User: What surface does this minibinder cover on its target, a DUF4433 domain-containing protein from the Bacteroidota/Chlorobiota group?

Target: MDLEKFIEQRPYLYHLTNVQNAESIVAEKRLYSANKIIELSGNNANDLNRRRRTDHTEILVGDKSYFLRDQRPISEKALAKCLTGGWEVADFIYHLNDRIFMWPTIDRLWRHFNRYEHENPVIFRFPTKEIIEVNPHVKFCRLNSGATRANSYLGGKAPARGEETFLPADDFNHSIREVAEVTFEGICNFNFSISTGLRPDGHFVEIPL

Starting binder: LTADEYRELREEAQAKAAEAEARRDKLRAMGNTSTNKKKEKNSLGAATFWNRVKAGIDEILEEEEEAK

Computed backbone of the complex, before any changes:
């Protein structure tokens, strides 16, 4: 995929989080993946990074608390049928937990927002060019990465889930329109102004530092 | 955004800050356990964030008034 054209056609990336995480993101000017938060906590909870979270989970890192969102929509039975590359369910859960997720359009953000609207969400809007320049480890996903249902759009087959679920731009052999999610492994840093909003269809305002 | 749209967003941010501050005050009154201290700190973080949003909007609206 032509990354320069992607940036031109998708000038913003959107991240949805809980308000409990929002102050830390602004104060530290970075986002952490679930796996990075678990690592920083010093907990030997390897099961946490490889298990589906059935409930929201709070993790303490020093005197800061991070909110990890539930993964109840993921069916482990359905996921097991989608796995490639000899992976087990725990391997793909680890792969998901290793990522910070962003959405390249308001329409794609809506699906995620509608699930969590009643949980006090905060939307951050990042300029696509600047966030990718600071974080060259960006990867792209064609479908909602949690989707496991057989689907007539895929010829009645479930989507393949494995190492190739998240690809760098050069290996993403689909149209810009087909990018469902934009992800960053581990840590996503920023050194530029960002904006916040309450709703996908609402207004975004720059956050004073 | 129009000035009215900024005022609506400001009111919503103010309401969310007040909600977080009220939660913090309630937790302070419930006792000094490690769990209550953790929840109190989270409520303070939420209030701090919403007050940042409110402050940003106030600055925009003040600049628009001075330009008149």
């Amino acid at each position: 995929m032509d990354l320069e054209k992607f940036i031109e056609q998708r000038p913003y990336l959107y991240h949805l989080t809980n308000v409990q995480n929002a102050e830390s993101i602004v104060a530290e000017k970075r986002l952490y993946s679930a796996n990075k938060i678990i690592e920083l906590s010093g907990n030997n909870a390897n099961d946490l990074n490889r298990r589906r979270r059935t409930d929201h989970t709070e993790i303490l890192v020093g005197d800061k608390s991070y909110f990890l969102r539930d993964q109840r929509p993921i069916s482990e039975k359905a996921l097991a049928k989608c796995l490639t590359g000899g992976w087990e369910v725990a391997d793909f859960i680890y792969h998901l937990n290793d990522r910070i997720f962003m959405w390249p359009t308001i329409d794609r953000l809506w699906r995620h927002f509608n699930r969590y609207e009643h949980e006090n969400p905060v939307i951050f809007r990042f300029p696509t060019k600047e966030i990718i320049e600071v974080n060259p480890h960006v990867k792209f996903c064609r479908l909602n990465s949690g989707a496991t249902r057989a689907n007539s759009y895929l010829g009645g087959k479930a989507p393949a889930r494995g190492e190739e679920t998240f690809l760098p731009a050069d290996d993403f052999n689909h149209s810009i329109r087909e990018v469902a999610e934009v992800t960053f492994e581990g840590i996503c840093n920023f050194n530029f102004s960002i904006s916040t909003g309450l709703r996908p269809d609402g207004h975004f305002v720059e956050i004073p530092l | 955004l129009t000035a009215d749209e900024y005022r609506e967003l400001r009111e919503e941010a103010q309401a969310k800050a007040a909600e977080a501050e009220a939660r913090r005050d309630k937790l302070r009154a419930m006792g000094n356990t490690s769990t209550n201290k953790k929840k109190e700190k989270n409520s303070l973080g939420a209030a701090t964030f919403w007050n940042r949003v409110k402050a940003g909007i106030d600055e925009i609206l003040e600049e628009e008034e001075e330009a008149k």

Model: It covers a largely hydrophobic patch formed by the target's helical V19, A22 and V26, strand residues V122, F124 and T196, and loop residues L198, H203 and V205. The target's acidic E23, E58 and D63 also take part. The 68-residue binder lays its first helix along the loop and its second across the rest. All structures and binding effects here are computed, and none is measured.

User: What does F to A at position 49, in the binder's second helix, do?

Model: Predicted affinity is far lower. The binder's F49 rests against the target's A22, E23, V26, V122, F124 and T196, whereas the mutant cannot be placed reliably. A methyl group probably leaves most of that hydrophobic space empty.

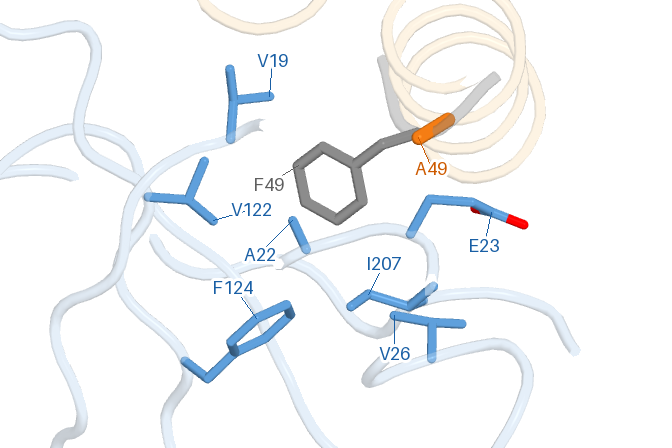
F to A at position 49, with the old side chain gray, the new one orange, and target residues including V26 and F124 blue. Only one of the repeated predictions is pictured each time, with dashes for its possible hydrogen bonds; some don't hold up in repeat predictions, and the text doesn't count them.

User: And E to V at position 12, in the first helix?

Model: The edit is predicted to be harmless, but brings no gain and is not kept. E12 touches the target's L198. Valine finds no lasting contact, and the binder sits differently.

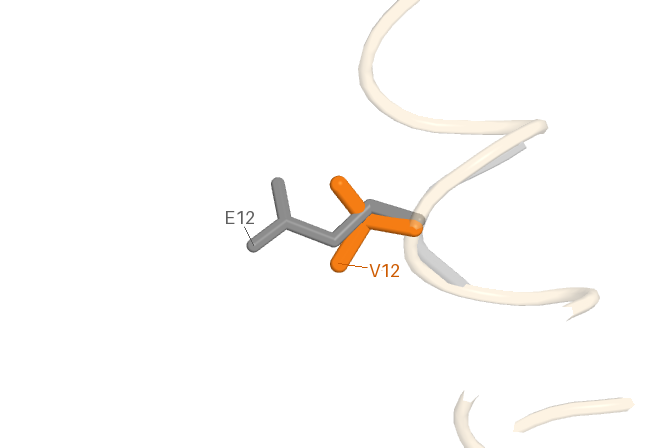
E to V at position 12, with no target residue near enough to draw.

User: What about F to N at position 49?

Model: Computed binding goes down sharply. Without the ring, no dependable binding arrangement emerges. Asparagine is small and polar, and this greasy patch probably offers little to replace the water around its amide.

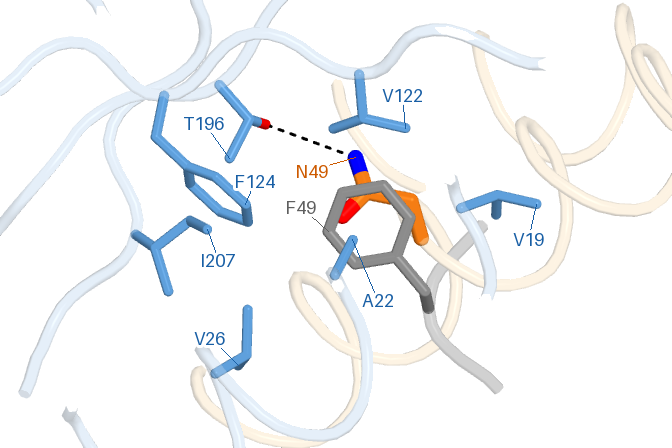
F to N at position 49, among target residues including V122, F124 and T196.

User: Suppose we combine L to Y at position 1, K to Y at position 41 and F to L at position 49.

Model: This mutant is inferior by the score. Its placement is uncertain, and it alters L1's contact with the target's H203, K41's salt bridge to the target's D63, and F49's packing. Leucine is hydrophobic but may fill the space less well than a ring, though no single edit can be blamed.

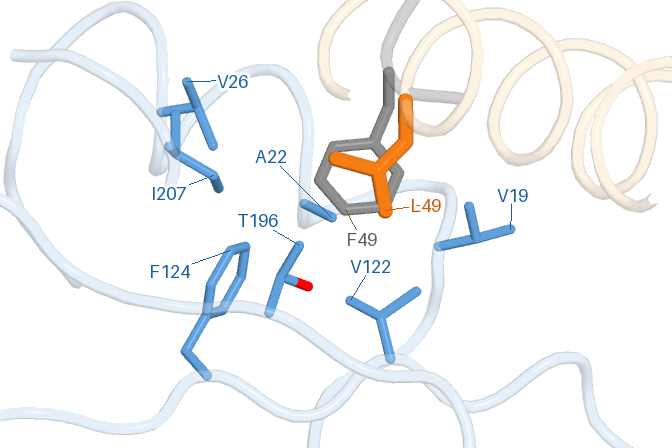
F to L at position 49, near target residues including V19, V26 and F124.

User: How does V to K at position 53 fare?

Model: It is expected to reduce affinity greatly. V53, a helical turn from F49, lies against the target's T196, and the mutant has no well-defined position on the target. Burying a charge beside the hydrophobic patch is a likely cost.

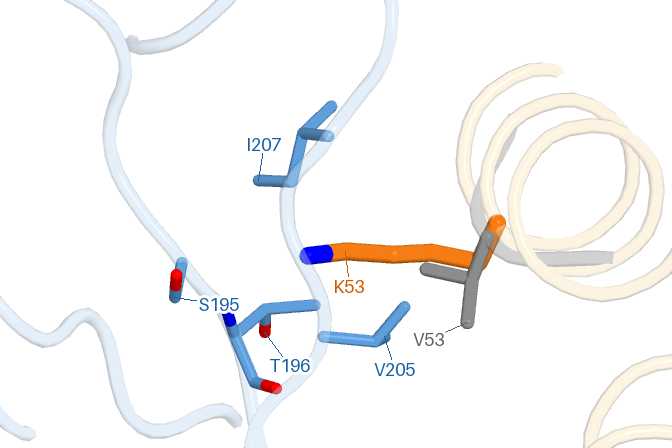
V to K at position 53, with the target's S195, T196, V205 and I207.

User: And E to K at position 12?

Model: Predicted affinity is lower, so the starting binder remains the best design so far. Where E12 meets the target's L198, the lysine mutant gives no trustworthy arrangement. Since valine is tolerated, losing glutamate seems an insufficient reason. The added positive charge may be the trouble.

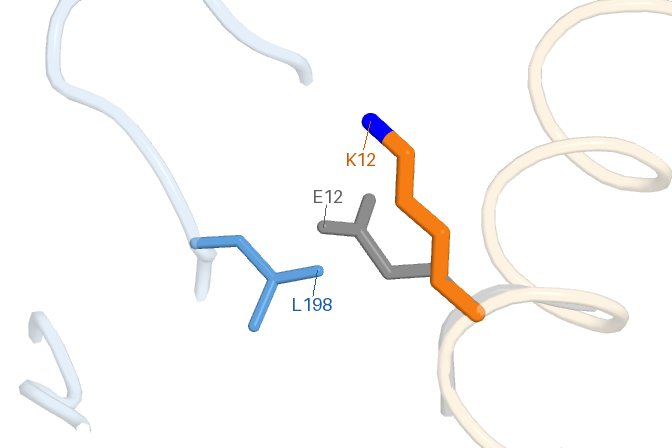
E to K at position 12, beside the target's L198.

User: What happens with A to I at position 46, in the second helix?

Model: Computed binding goes up greatly, and this becomes the best design so far. Alanine touches the target's V19, while isoleucine reaches Q20 too. The larger hydrophobic side chain probably fills spare room against that target helix. Meanwhile, the binder's L9 trades the target's L198 for H203.

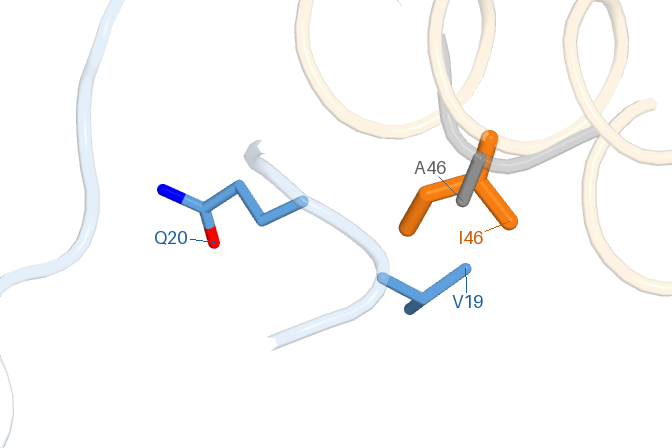
A to I at position 46, with the target's V19 and Q20.

User: On that design, what about E to M at position 12, T to I at position 48 and W to L at position 50?

Model: Together they are predicted to be very harmful. Beforehand, E12 meets the target's L198, T48 its E23, and W50 its V19, V122 and L198. Afterward, the binder's position is unresolved. Losing tryptophan's broad ring is a plausible cause, but no mutant isolates it.

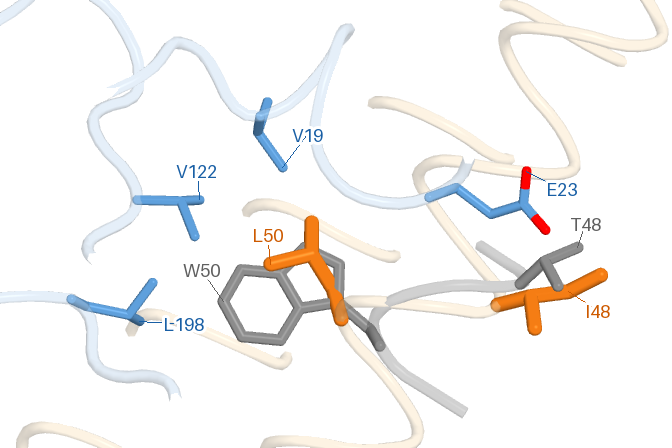
W to L at position 50 and T to I at position 48, with the target's V19, E23, V122 and L198.

User: What does N to H at position 42 do?

Model: It is expected to reduce affinity. N42, in the second helix, sits against the target's Q20, which histidine only grazes. The rigid ring may fit this polar spot less well than the smaller amide.

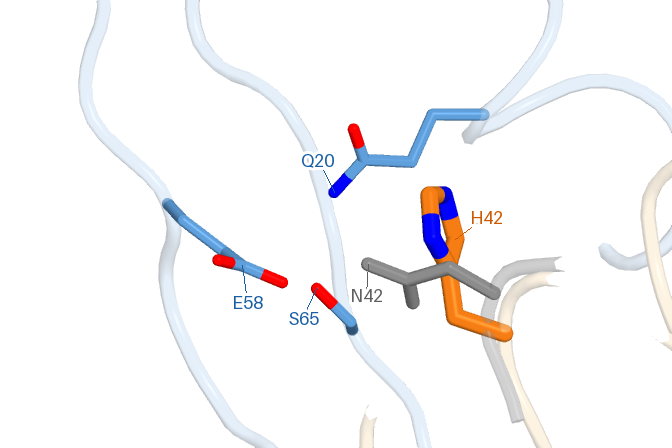
N to H at position 42, with the target's Q20, E58 and S65.

User: And K to R at position 38, a turn earlier?

Model: Predicted affinity is higher, and the edit is carried forward. Lysine forms a salt bridge with the target's E58 and leans on E58 and S65. Arginine keeps the bridge but lies against the target's L60, while the binder's N42 loses its contact with Q20. Arginine's flat, charged end may suit a spot where an acid adjoins a hydrophobic residue.

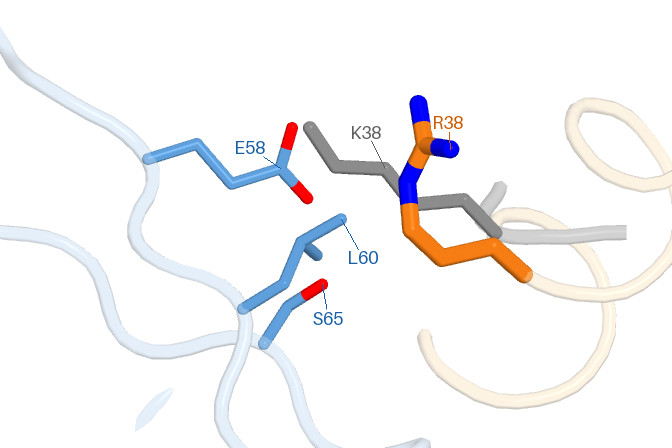
K to R at position 38, with the target's E58, L60 and S65.

User: How about K to G at position 41, I to Q at position 46 and F to Y at position 49?

Model: The mutant is far inferior by the score. Glycine gives up the salt bridge to the target's D63, and glutamine keeps the target's V19 but loses Q20. Tyrosine preserves the ring's contacts and adds a hydrogen bond to the target's T196. An extra hydrogen bond thus need not mean a net gain, although the individual effects cannot be separated.

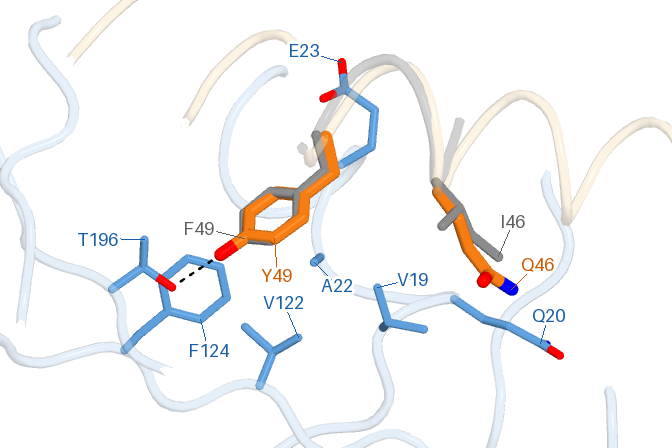
F to Y at position 49 and I to Q at position 46, with target residues including V19, Q20 and T196.

User: What of L to P at position 9, I to V at position 46 and F to A at position 49?

Model: Computed binding goes down steeply, with no reliable fit. L9 ordinarily touches the target's H203 and V205, and proline may distort the first helix. Valine shortens the side chain facing the target's V19 and Q20. Alanine at position 49 is already very damaging alone in the starting binder, so it could suffice here.

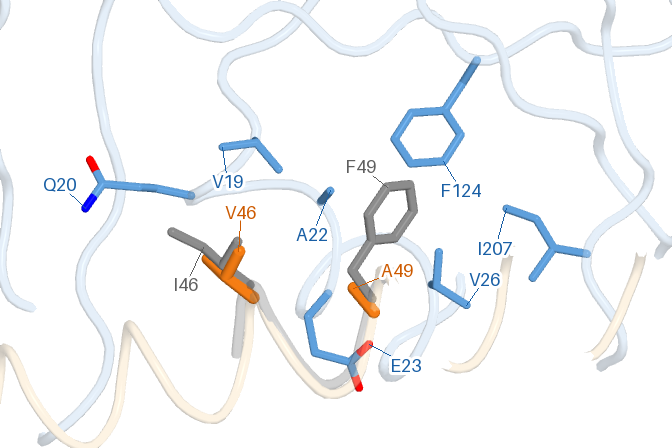
F to A at position 49 and I to V at position 46, with target residues including V19, Q20 and F124.

User: What does A to I at position 13, in the first helix, do?

Model: It is predicted to be helpful and joins the best design so far. Alanine has no consistent partner, whereas isoleucine reaches the target's L198, probably burying more hydrophobic surface. Elsewhere, the binder's R38, F49 and E59 gain the target's S65, V19 and P208, respectively, and its E5 stops resting against H203.

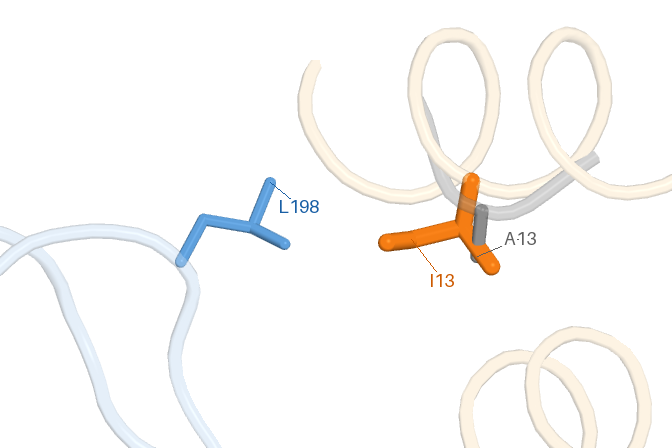
A to I at position 13, beside the target's L198.

User: And K to P at position 16?

Model: Predicted affinity is lower. K16 lies along the target's L198, a contact that proline loses, as does the binder's E12. Proline lacks the backbone hydrogen that a helix needs, so it may bend the first helix. Shifts in more distant contacts fit that reading.

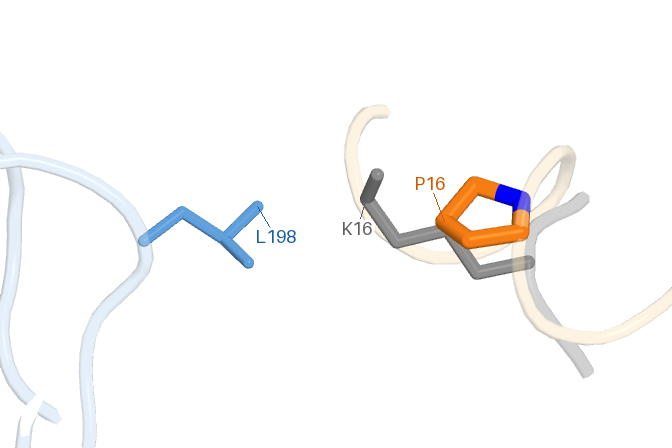
K to P at position 16, beside the target's L198.

User: How does F to K at position 49 turn out?

Model: It is predicted to be very harmful. The ring's broad contacts, now including the target's V19, give way to an uncertain placement. Like alanine and asparagine, lysine presumably cannot replace a large hydrophobic face, and it brings a charge as well.

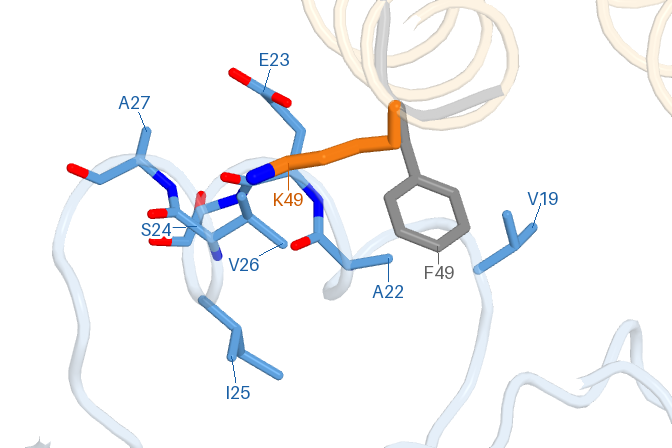
F to K at position 49, with target residues including A22, E23 and V26.

User: What about K to R at position 41 with E to I at position 59, both in the second helix?

Model: The pair is expected to enhance affinity, and both are kept. Lysine's salt bridge to the target's D63 becomes a hydrogen bond from arginine to that residue's backbone. Isoleucine, like glutamate, touches the target's P208 and may better match its nonpolar ring. The binder's R38 loses the target's S65. Either edit, or both, could supply the gain.

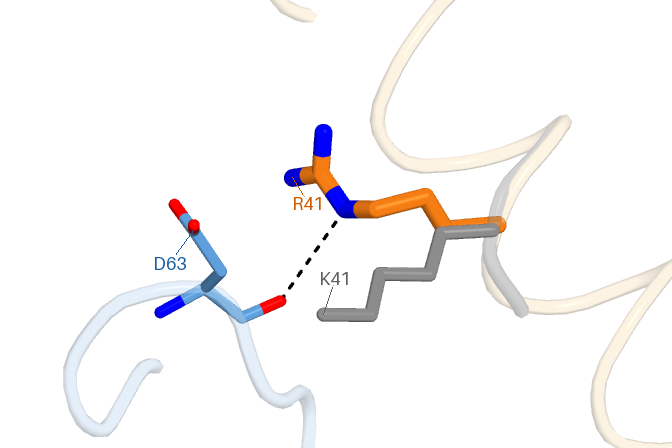
K to R at position 41, with the target's D63.

User: What does E to V at position 12 do in this newer design?

Model: Computed binding is about unchanged, and E12 stays. Both side chains only brush the target's L198 here, suggesting that this contact contributes little.

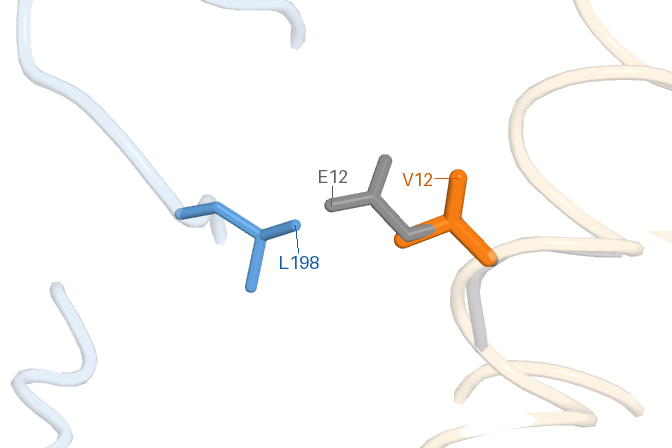
E to V at position 12, beside the target's L198.

User: And L to S at position 1, T to E at position 35 and A to K at position 47?

Model: This mutant is superior by the score, and its edits are kept. Serine, at the binder's tip, gives up leucine's contact with the target's H203, which the binder's E5 and Y6 now engage, E5 with a hydrogen bond. Positions 35 and 47, in the second helix, have no stable target partner before or after. The rearrangement may help, but the contacts do not show which edit matters.

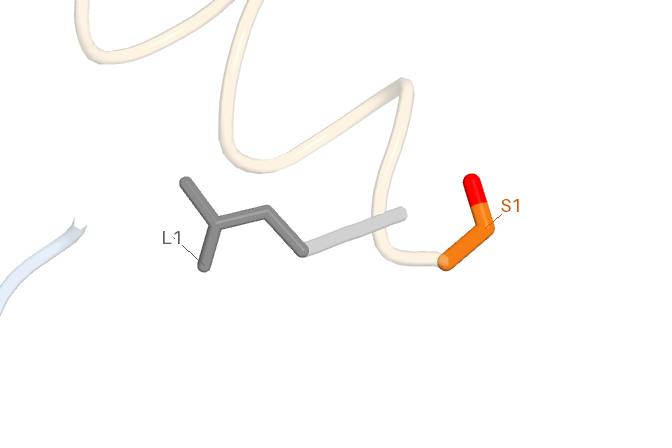
L to S at position 1, with no target residue near enough to draw.

User: Which design is best overall?

Model: That mutant is, with far higher predicted affinity than the start and a confidently modelled interface. Its new residues are S1, I13, E35, R38, R41, I46, K47 and I59.

Final binder: STADEYRELREEIQAKAAEAEARRDKLRAMGNTSENKRKERNSLGIKTFWNRVKAGIDIILEEEEEAK

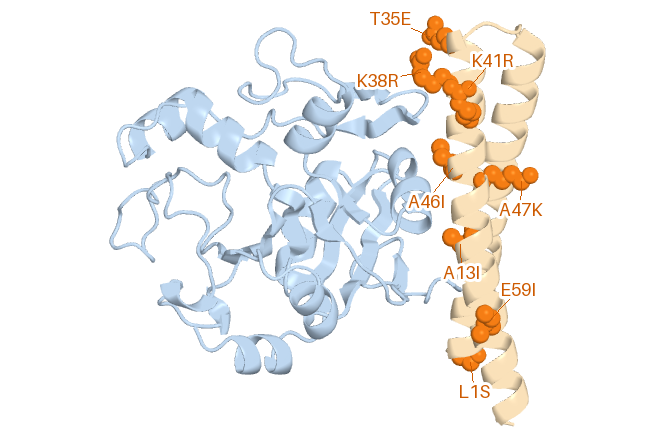
The whole final complex, with the target pale blue, the binder pale orange and side chains that differ from the start as orange spheres.

User: What does this target want from a binder?

Model: The predictions favor a hydrophobic center on the second helix: phenylalanine at position 49 against the patch around the target's V26, V122 and F124, isoleucine at 46 against its V19 and Q20, and a nonpolar residue such as valine at 53. The binder's W50 also looks worth keeping, on less direct evidence. On the first helix, they favor isoleucine at 13 against the target's L198.

Around that center, they favor arginine at 38 for the target's E58 and L60, and asparagine over histidine at 42. The binder's R41 and I59 are supported only as a pair, and S1, E35 and K47 only as a group. Position 12 accepts glutamate or valine. The predictions argue against small or charged side chains at 49, lysine at 12 or 53, and proline within the first helix.